# A two-helix minibinder on Cu-Zn superoxide dismutase

The starting design is a 63-residue minibinder whose two helices lie against a mostly loop-built surface of Cu-Zn superoxide dismutase from Alphaproteobacteria. All structures and binding effects here are computational predictions, with no experimental measurements behind them.

Target sequence: MKSSTLATVALCFLATPSFSQQQTDADAQFLDLEGKTVGMATLTGTPQGVVINVEVTGLPASQWVAFHVHETGTCDHEGQHESAGGHYNPGDKNHGYADPDGPHAGDMPNQYVPADGVLRAQVFNSMVRLGEGNDIKGRALMIHAKPDDYKTQPTGDAGDRLACAVIE

Starting binder sequence: SLEKMLKSFERAVKMYERLMARAEEKGDEEFAEAFRRTFEKELRQFKRGFARELFEELEEELQ

Predicted starting complex, target first:
Amino acid sequence: MKSSTLATVALCFLATPSFSQQQTDADAQFLDLEGKTVGMATLTGTPQGVVINVEVTGLPASQWVAFHVHETGTCDHEGQHESAGGHYNPGDKNHGYADPDGPHAGDMPNQYVPADGVLRAQVFNSMVRLGEGNDIKGRALMIHAKPDDYKTQPTGDAGDRLACAVIE
Amino acid sequence: SLEKMLKSFERAVKMYERLMARAEEKGDEEFAEAFRRTFEKELRQFKRGFARELFEELEEELQ
């Protein structure tokens, strides 16, 4: 009778739930100011934060742009994506890495747009999560026209909202 | 600069006024309240940032 060997293997697989529960995925589809899909992000939840892999086209070539998580998961191109609200800020902190009372949990480093206007980046945010804590599922990713200066309240003087994606 | 902060904050105020007005027009009390709470956070941030920048400039002039 060999039924005990199969039960032992099954229990071992059932006894390792913490590893599989620590990784969640999300996706976000970027809309431009005309409502066109111009790219995607894939988000991977880890024990240390979220890895955001992004590819977006049609951006201003050869310049730095701001990239943030916004509070409200709504993109409305007719309203210049204002429906996404401000930066995700569950801790009621100041904007920016250069502010001693900052940053917002949704603050992330500027990203460089190459000459072809296509942003490709992987960004790690240690202040957010997928599925618990500072959960960014149902919030929005935003790419701005200008770089974040990391200190001007409340937005880093990042300019217009060029592309917006709901995190689903 | 202080001027840059004022312009940035003015844009934020106008955005939240539009958002709250739009939410109220649609009868969406949850969005209206959420935008009001977020605006209150941004106002606190602005006060802290503006005050610190101003006092830092004054301290440098006294040096």
């Amino acid at each position: 009778m060999k039924s005990s060997t199969l039960a032992t293997v099954a229990l071992c697989f059932l006894a390792t739930p913490s590893f599989s529960q620590q990784q969640t995925d999300a996706d976000a589809q970027f809309l431009d100011l005309e409502g066109k899909t111009v790219g995607m992000a894939t988000l991977t939840g880890t024990p240390q934060g979220v890895v955001i892999n992004v590819e977006v086209t049609g951006l201003p070539a050869s310049q730095w742009v701001a990239f943030h998580v916004h509070e409200t998961g709504t993109c409305d191109h007719e309203g210049q994506h204002e429906s996404a609200g401000g930066h995700y800020n569950p801790g009621d902190k100041n904007h920016g890495y250069a502010d001693p009372d900052g940053p917002h949990a949704g603050d992330m480093p500027n990203q460089y747009v190459p000459a072809d206007g296509v942003l490709r980046a992987q960004v790690f945010n240690s202040m957010v999560r997928l599925g618990e804590g500072n959960d960014i599922k149902g919030r929005a990713l935003m790419i701005h026209a200008k770089p974040d200066d990391y200190k001007t309240q409340p937005t880093g003087d990042a300019g217009d909202r060029l592309a917006c994606a709901v995190i689903e | 600069s202080l001027e840059k902060m004022l312009k940035s904050f003015e844009r934020a105020v106008k955005m939240y006024e539009r958002l709250m007005a739009r939410a109220e027009e649609k009868g969406d009390e949850e969005f209206a309240e959420a935008f009001r709470r977020t605006f209150e956070k941004e106002l606190r941030q602005f006060k802290r940032g503006f005050a610190r920048e101003l006092f830092e400039e004054l301290e440098e002039e006294l040096q």

On binder helix 1, K4, R18 and R22 form salt bridges with target D149 and D157, E82, and D76, respectively. On helix 2, R44 pairs with target D92, Q45 rests against target K93, N94 and H104, and R52 pairs with target D99 and D101. Each trial mutates the best design so far and is compared with it.

## Contacts along both helices

Trial 1, M15Y+R52T, is predicted to bind the target far more loosely. Binder M15 packs on target E82 and G85, while R52 meets the acidic D99 and D101. Tyrosine may crowd the first site, and threonine has neither the charge nor the reach for the second. The variant has no reliable pose, so these remain inferences.

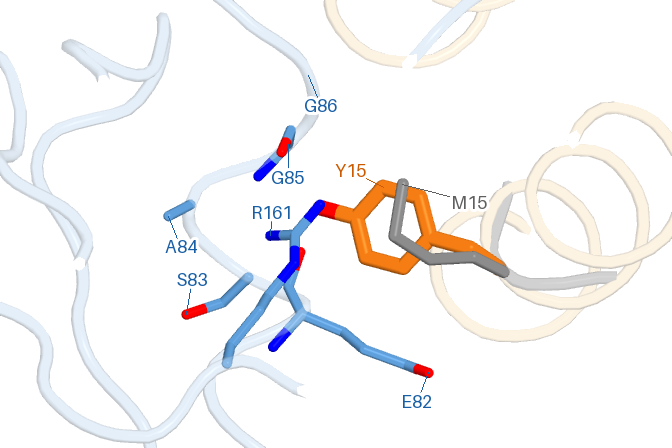
M15Y, overlaid on the earlier pose near target E82 and G85, with the old side chain gray, the new one orange and target residues blue. Here and below, any dashes link polar atoms that lie close in one sampled model; the text goes by what most predictions agree on, which may be fewer bonds.

Trial 2, E42D, has essentially no predicted effect. The shorter acid still packs on target P154, suggesting some tolerance for length here. Elsewhere, binder Y16 loses a backbone hydrogen bond to target G86 and Q45 gains one to H95. The starting design stays.

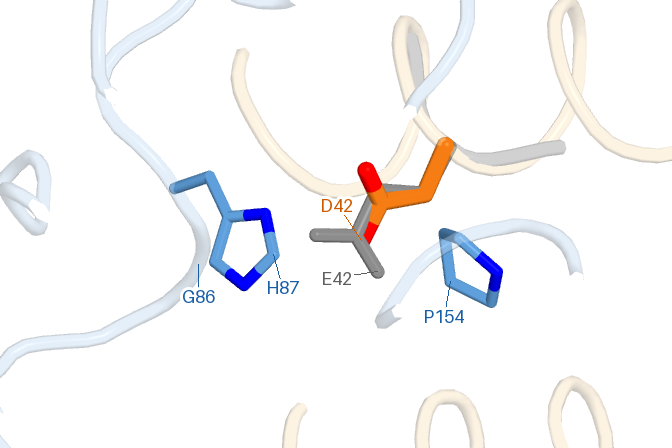
E42D beside target G86, H87 and P154.

In trial 3, the M5Q+F9Q variant probably binds about equally well, according to the model. Both original side chains only graze the target. Binder Q5 adds a hydrogen bond to the backbone of target Q153, but S8 loses its bond to target T155, and Q9 remains peripheral. Neither mutation is kept.

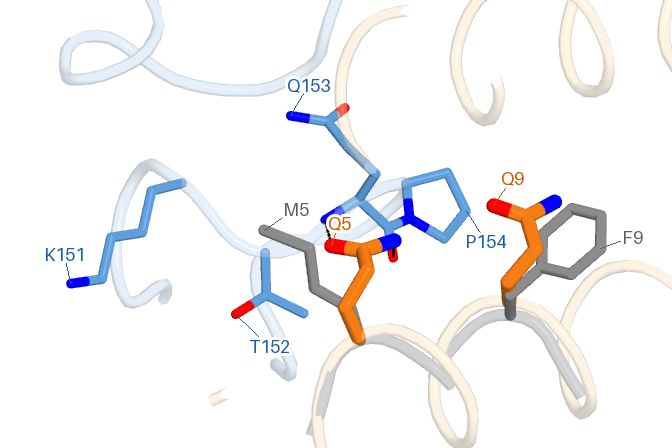
M5Q+F9Q near target T152, Q153 and P154.

## Helix 1 and the target loop around Q153

In trial 4, K4Q ranks below the best design so far for predicted binding. The binder's lysine pairs with target D149 and D157, whereas neutral glutamine merely brushes T152. This single mutation suggests that the acidic patch needs a positive partner.

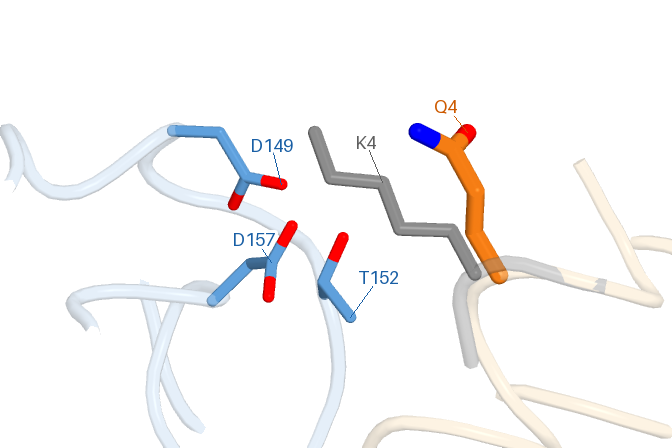
K4Q with target D149, T152 and D157.

Trial 5, M5Q+L43K, is predicted to bind more tightly and becomes the best design so far. Binder Q5 packs on target T152 and hydrogen-bonds to the Q153 backbone, which methionine's side chain cannot do; S8 again loses its bond to target T155. Binder position 43 has no lasting target contact as either residue. Since M5Q also appeared in the neutral trial 3, the gain cannot be assigned to it alone.

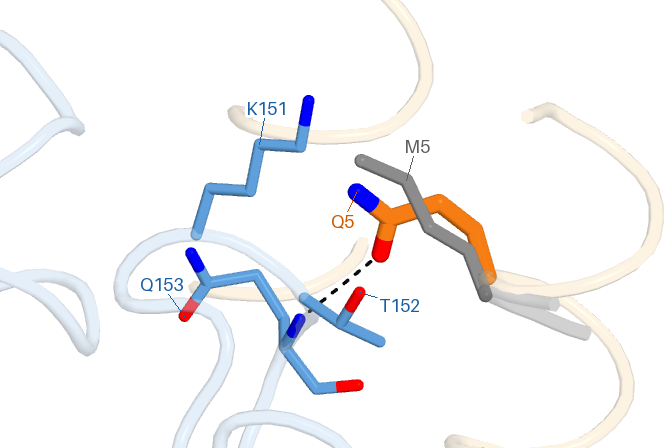
M5Q beside target K151, T152 and Q153.

Trial 6, K4H+R18L, is strongly unfavorable in the prediction, and no trustworthy pose emerges. Binder K4 and R18 had paired with target D149 and D157, and with E82. Histidine is mostly uncharged and leucine is nonpolar, so lost charge pairing at both sites is a plausible cause.

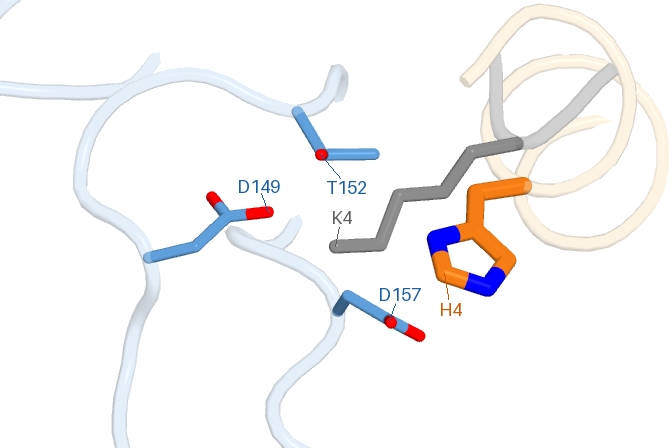
K4H with target D149, T152 and D157.

In trial 7, the S8H variant probably binds worse, as modelled. Serine hydrogen-bonds to the backbone of target Q153. Histidine instead bonds to target D157 and packs on T152 and P154, while binder Q5 and A12 lose their hold on this loop. The larger ring seems to make its contacts at its neighbors' expense.

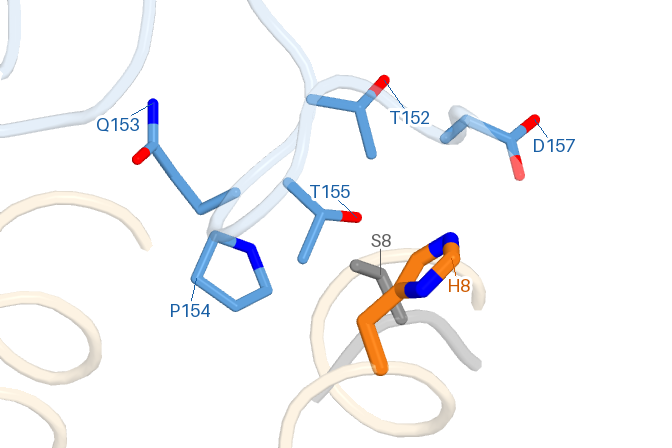
S8H among target T152, Q153, P154 and D157.

## The middle and far end of helix 2

Against the best design so far, trial 8, R18A+T38N, ranks lower for predicted binding. Alanine gives up the salt bridge to target E82, while N38 packs on target E71, which threonine only skims. Binder Q5 and S8 also lose their bonds to the target Q153 backbone. The missing charge is a likely contributor, though it is not isolated.

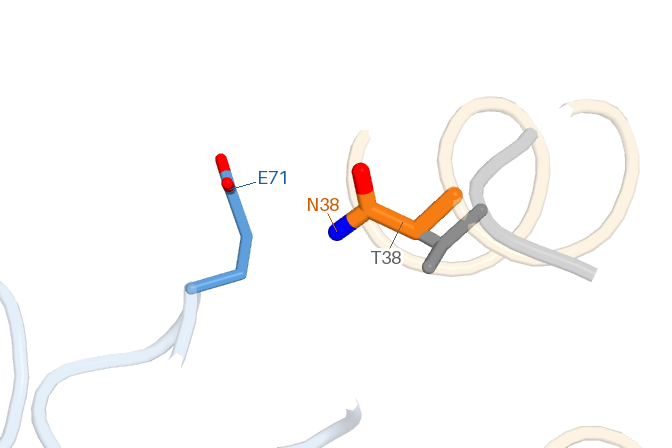
T38N next to target E71.

Trial 9, A12F+R52H, is expected to bind much more loosely. Binder F12 packs on target P154, as alanine does. H52 still touches target P100 and hydrogen-bonds to D101, but the salt bridges to D99 and D101 disappear. As in trial 1, removing R52 accompanies a large drop, although each time a bulky mutation comes with it.

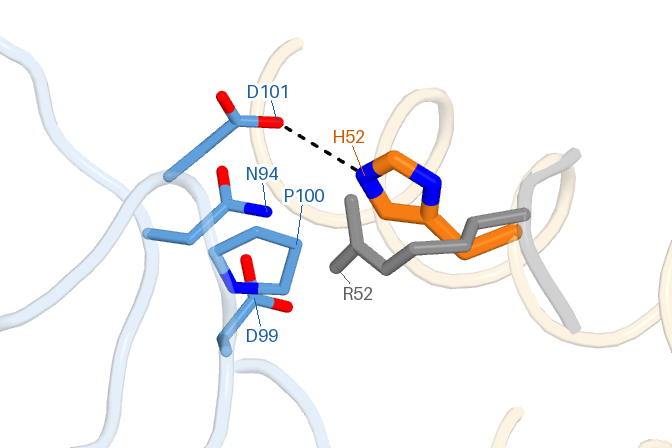
R52H with target D99, P100 and D101.

Trial 10, T38S+G49A, is computed to be strongly favorable, and both mutations are carried forward. Binder S38, like threonine, hardly reaches target E71. A49 packs on target Q153, which glycine only approaches, while R48 stops packing on target N94. Alanine's methyl group may fill a small gap and steady the helix, but neither mutation is tested alone.

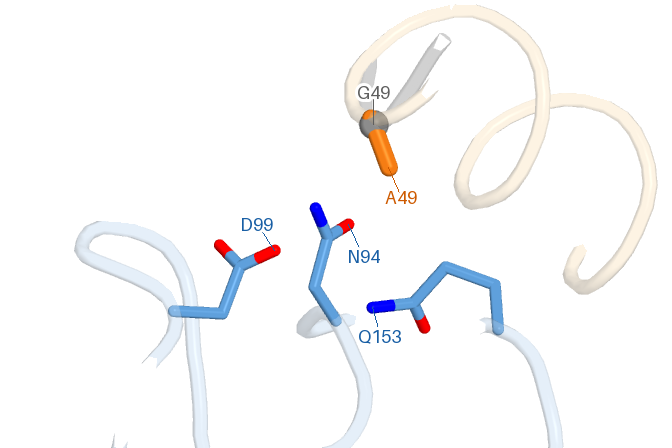
G49A near target N94, D99 and Q153.

In trial 11, the A34I variant probably binds about the same in the model and is not kept. Alanine makes no persistent contact, and isoleucine only grazes target E71 and T72, apparently too lightly to matter.

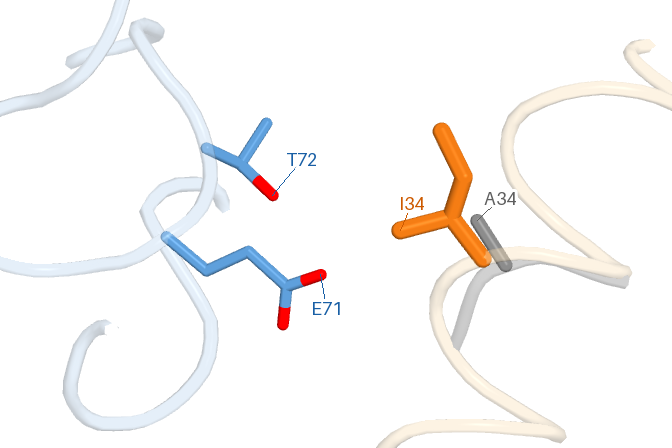
A34I near target E71 and T72.

## The target loops around T152 and T72

Compared with the best design so far, trial 12, S8K+R22M, ranks far lower for predicted binding. Lysine puts a long chain where serine bonds to the target Q153 backbone, and methionine cannot form arginine's salt bridge with target D76. With no dependable pose, neither crowding nor lost charge can be singled out.

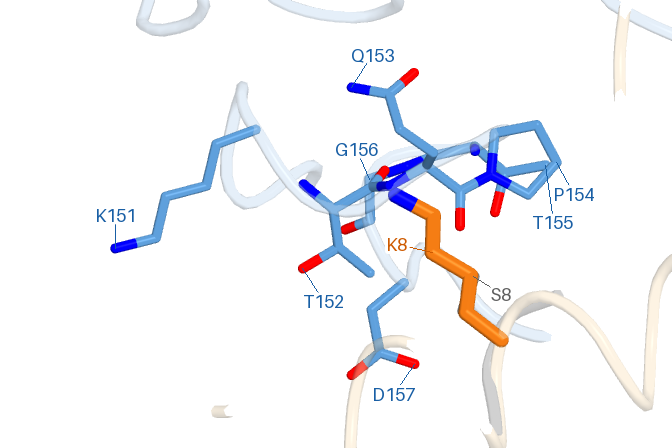
S8K, overlaid on the earlier pose beside target K151 through D157.

Trial 13, Q5Y, is predicted to loosen binding. Tyrosine still packs on target T152 and adds packing on Q153, but its backbone hydrogen-bond partner is target K151 rather than Q153. The original bond may be better placed, though the contacts do not clearly explain the drop.

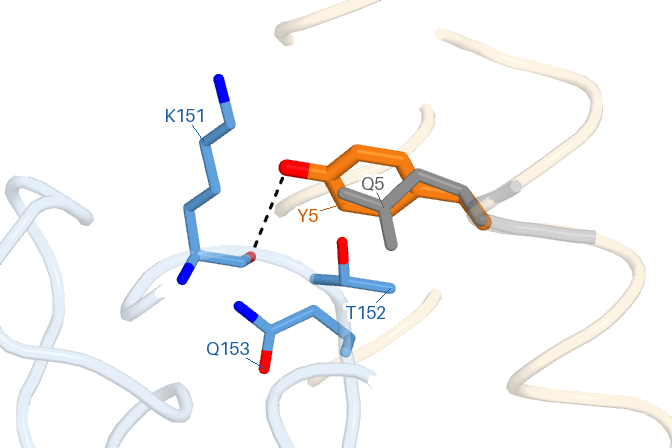
Q5Y with target K151, T152 and Q153.

Trial 14, F35Q, is favorable in the prediction and gives a new best design so far. Phenylalanine sits loosely near target T72, S83 and G85, whereas glutamine hydrogen-bonds to T72. This polar patch appears to suit an amide better than a poorly packed aromatic ring.

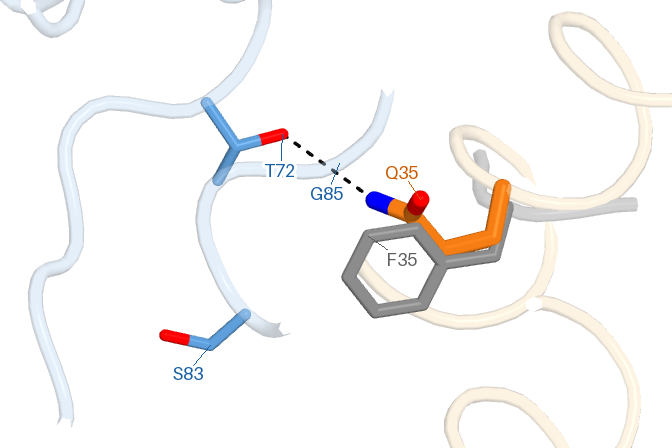
F35Q near target T72, S83 and G85.

## The target surface around N94 and H104

In trial 15, the R11K+Q45F variant probably binds worse, by the computation. In the best design so far, binder R11 forms a salt bridge with target D157, which lysine scarcely reaches. Q45 hydrogen-bonds to target H104 and the K93 backbone, whereas F45 just packs on D92. Binder K41 and R48 gain salt bridges, apparently not enough to compensate, and Q35 loses its bond to target T72.

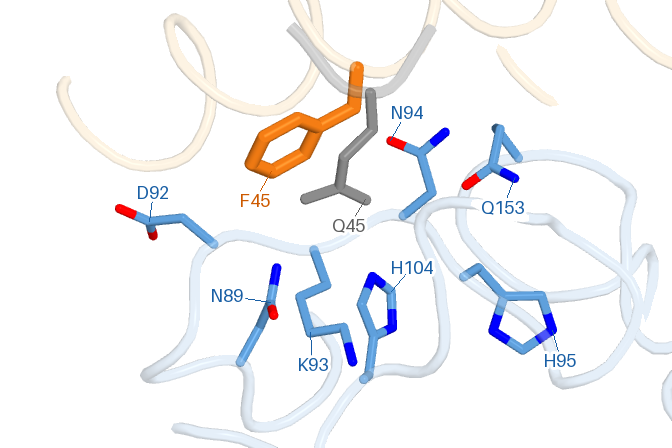
Q45F among target D92, K93, N94 and H104.

Set against the best design so far, trial 16, S8W+Q45S, ranks lower for predicted binding. Binder W8 packs on target T152 and D157 but lacks serine's bond to Q153, and Q5 and R11 lose their contacts, echoing the disruption seen with S8H. S45 bonds to target K93 and N94 but no longer reaches H104. Either mutation could contribute.

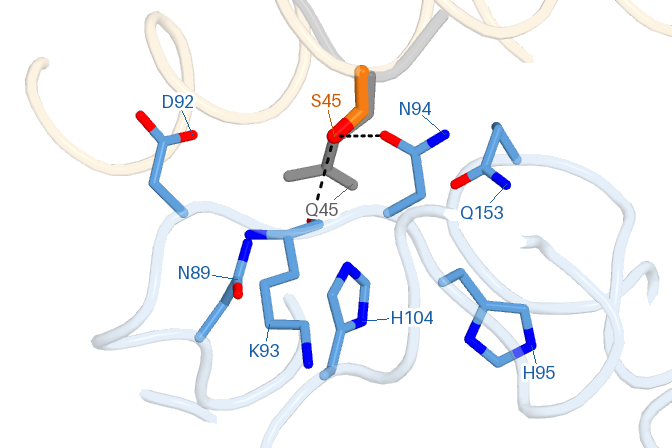
Q45S with target K93, N94 and H104.

## What the predictions favor on this target

The overall best design comes from trial 14 and carries M5Q+F35Q+T38S+L43K+G49A. It is predicted to bind far better than the start, with a confidently modelled interface.

Final binder sequence: SLEKQLKSFERAVKMYERLMARAEEKGDEEFAEAQRRSFEKEKRQFKRAFARELFEELEEELQ

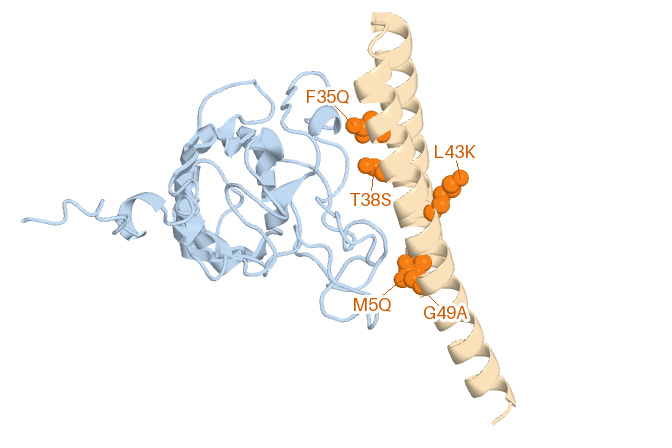
The final complex, with the target pale blue, the binder pale orange and side chains that differ from the start as orange spheres.

The predictions favor long, positively charged binder side chains opposite the target's acids: K4 at D149 and D157, R11 at D157, R18 at E82, R44 at D92, and R52 at D99 and D101. The evidence is cleanest for K4; the others are changed only in pairs or, for R44, not at all.

Between these charges, the models favor glutamines that hydrogen-bond: binder Q5 to the target Q153 backbone, Q35 to T72, and Q45 to K93 and H104. Small binder residues appear to fit best against target Q153 and P154, namely S8, A12 and A49, while M15, L19 and F31 supply packing around target E82 and T72.

The changes to avoid are removing those positive charges, enlarging binder position 8, and putting aromatic rings in place of the interface glutamines. On this polar surface, new contacts from a larger side chain often fail to improve predicted binding, especially when neighboring hydrogen bonds are lost.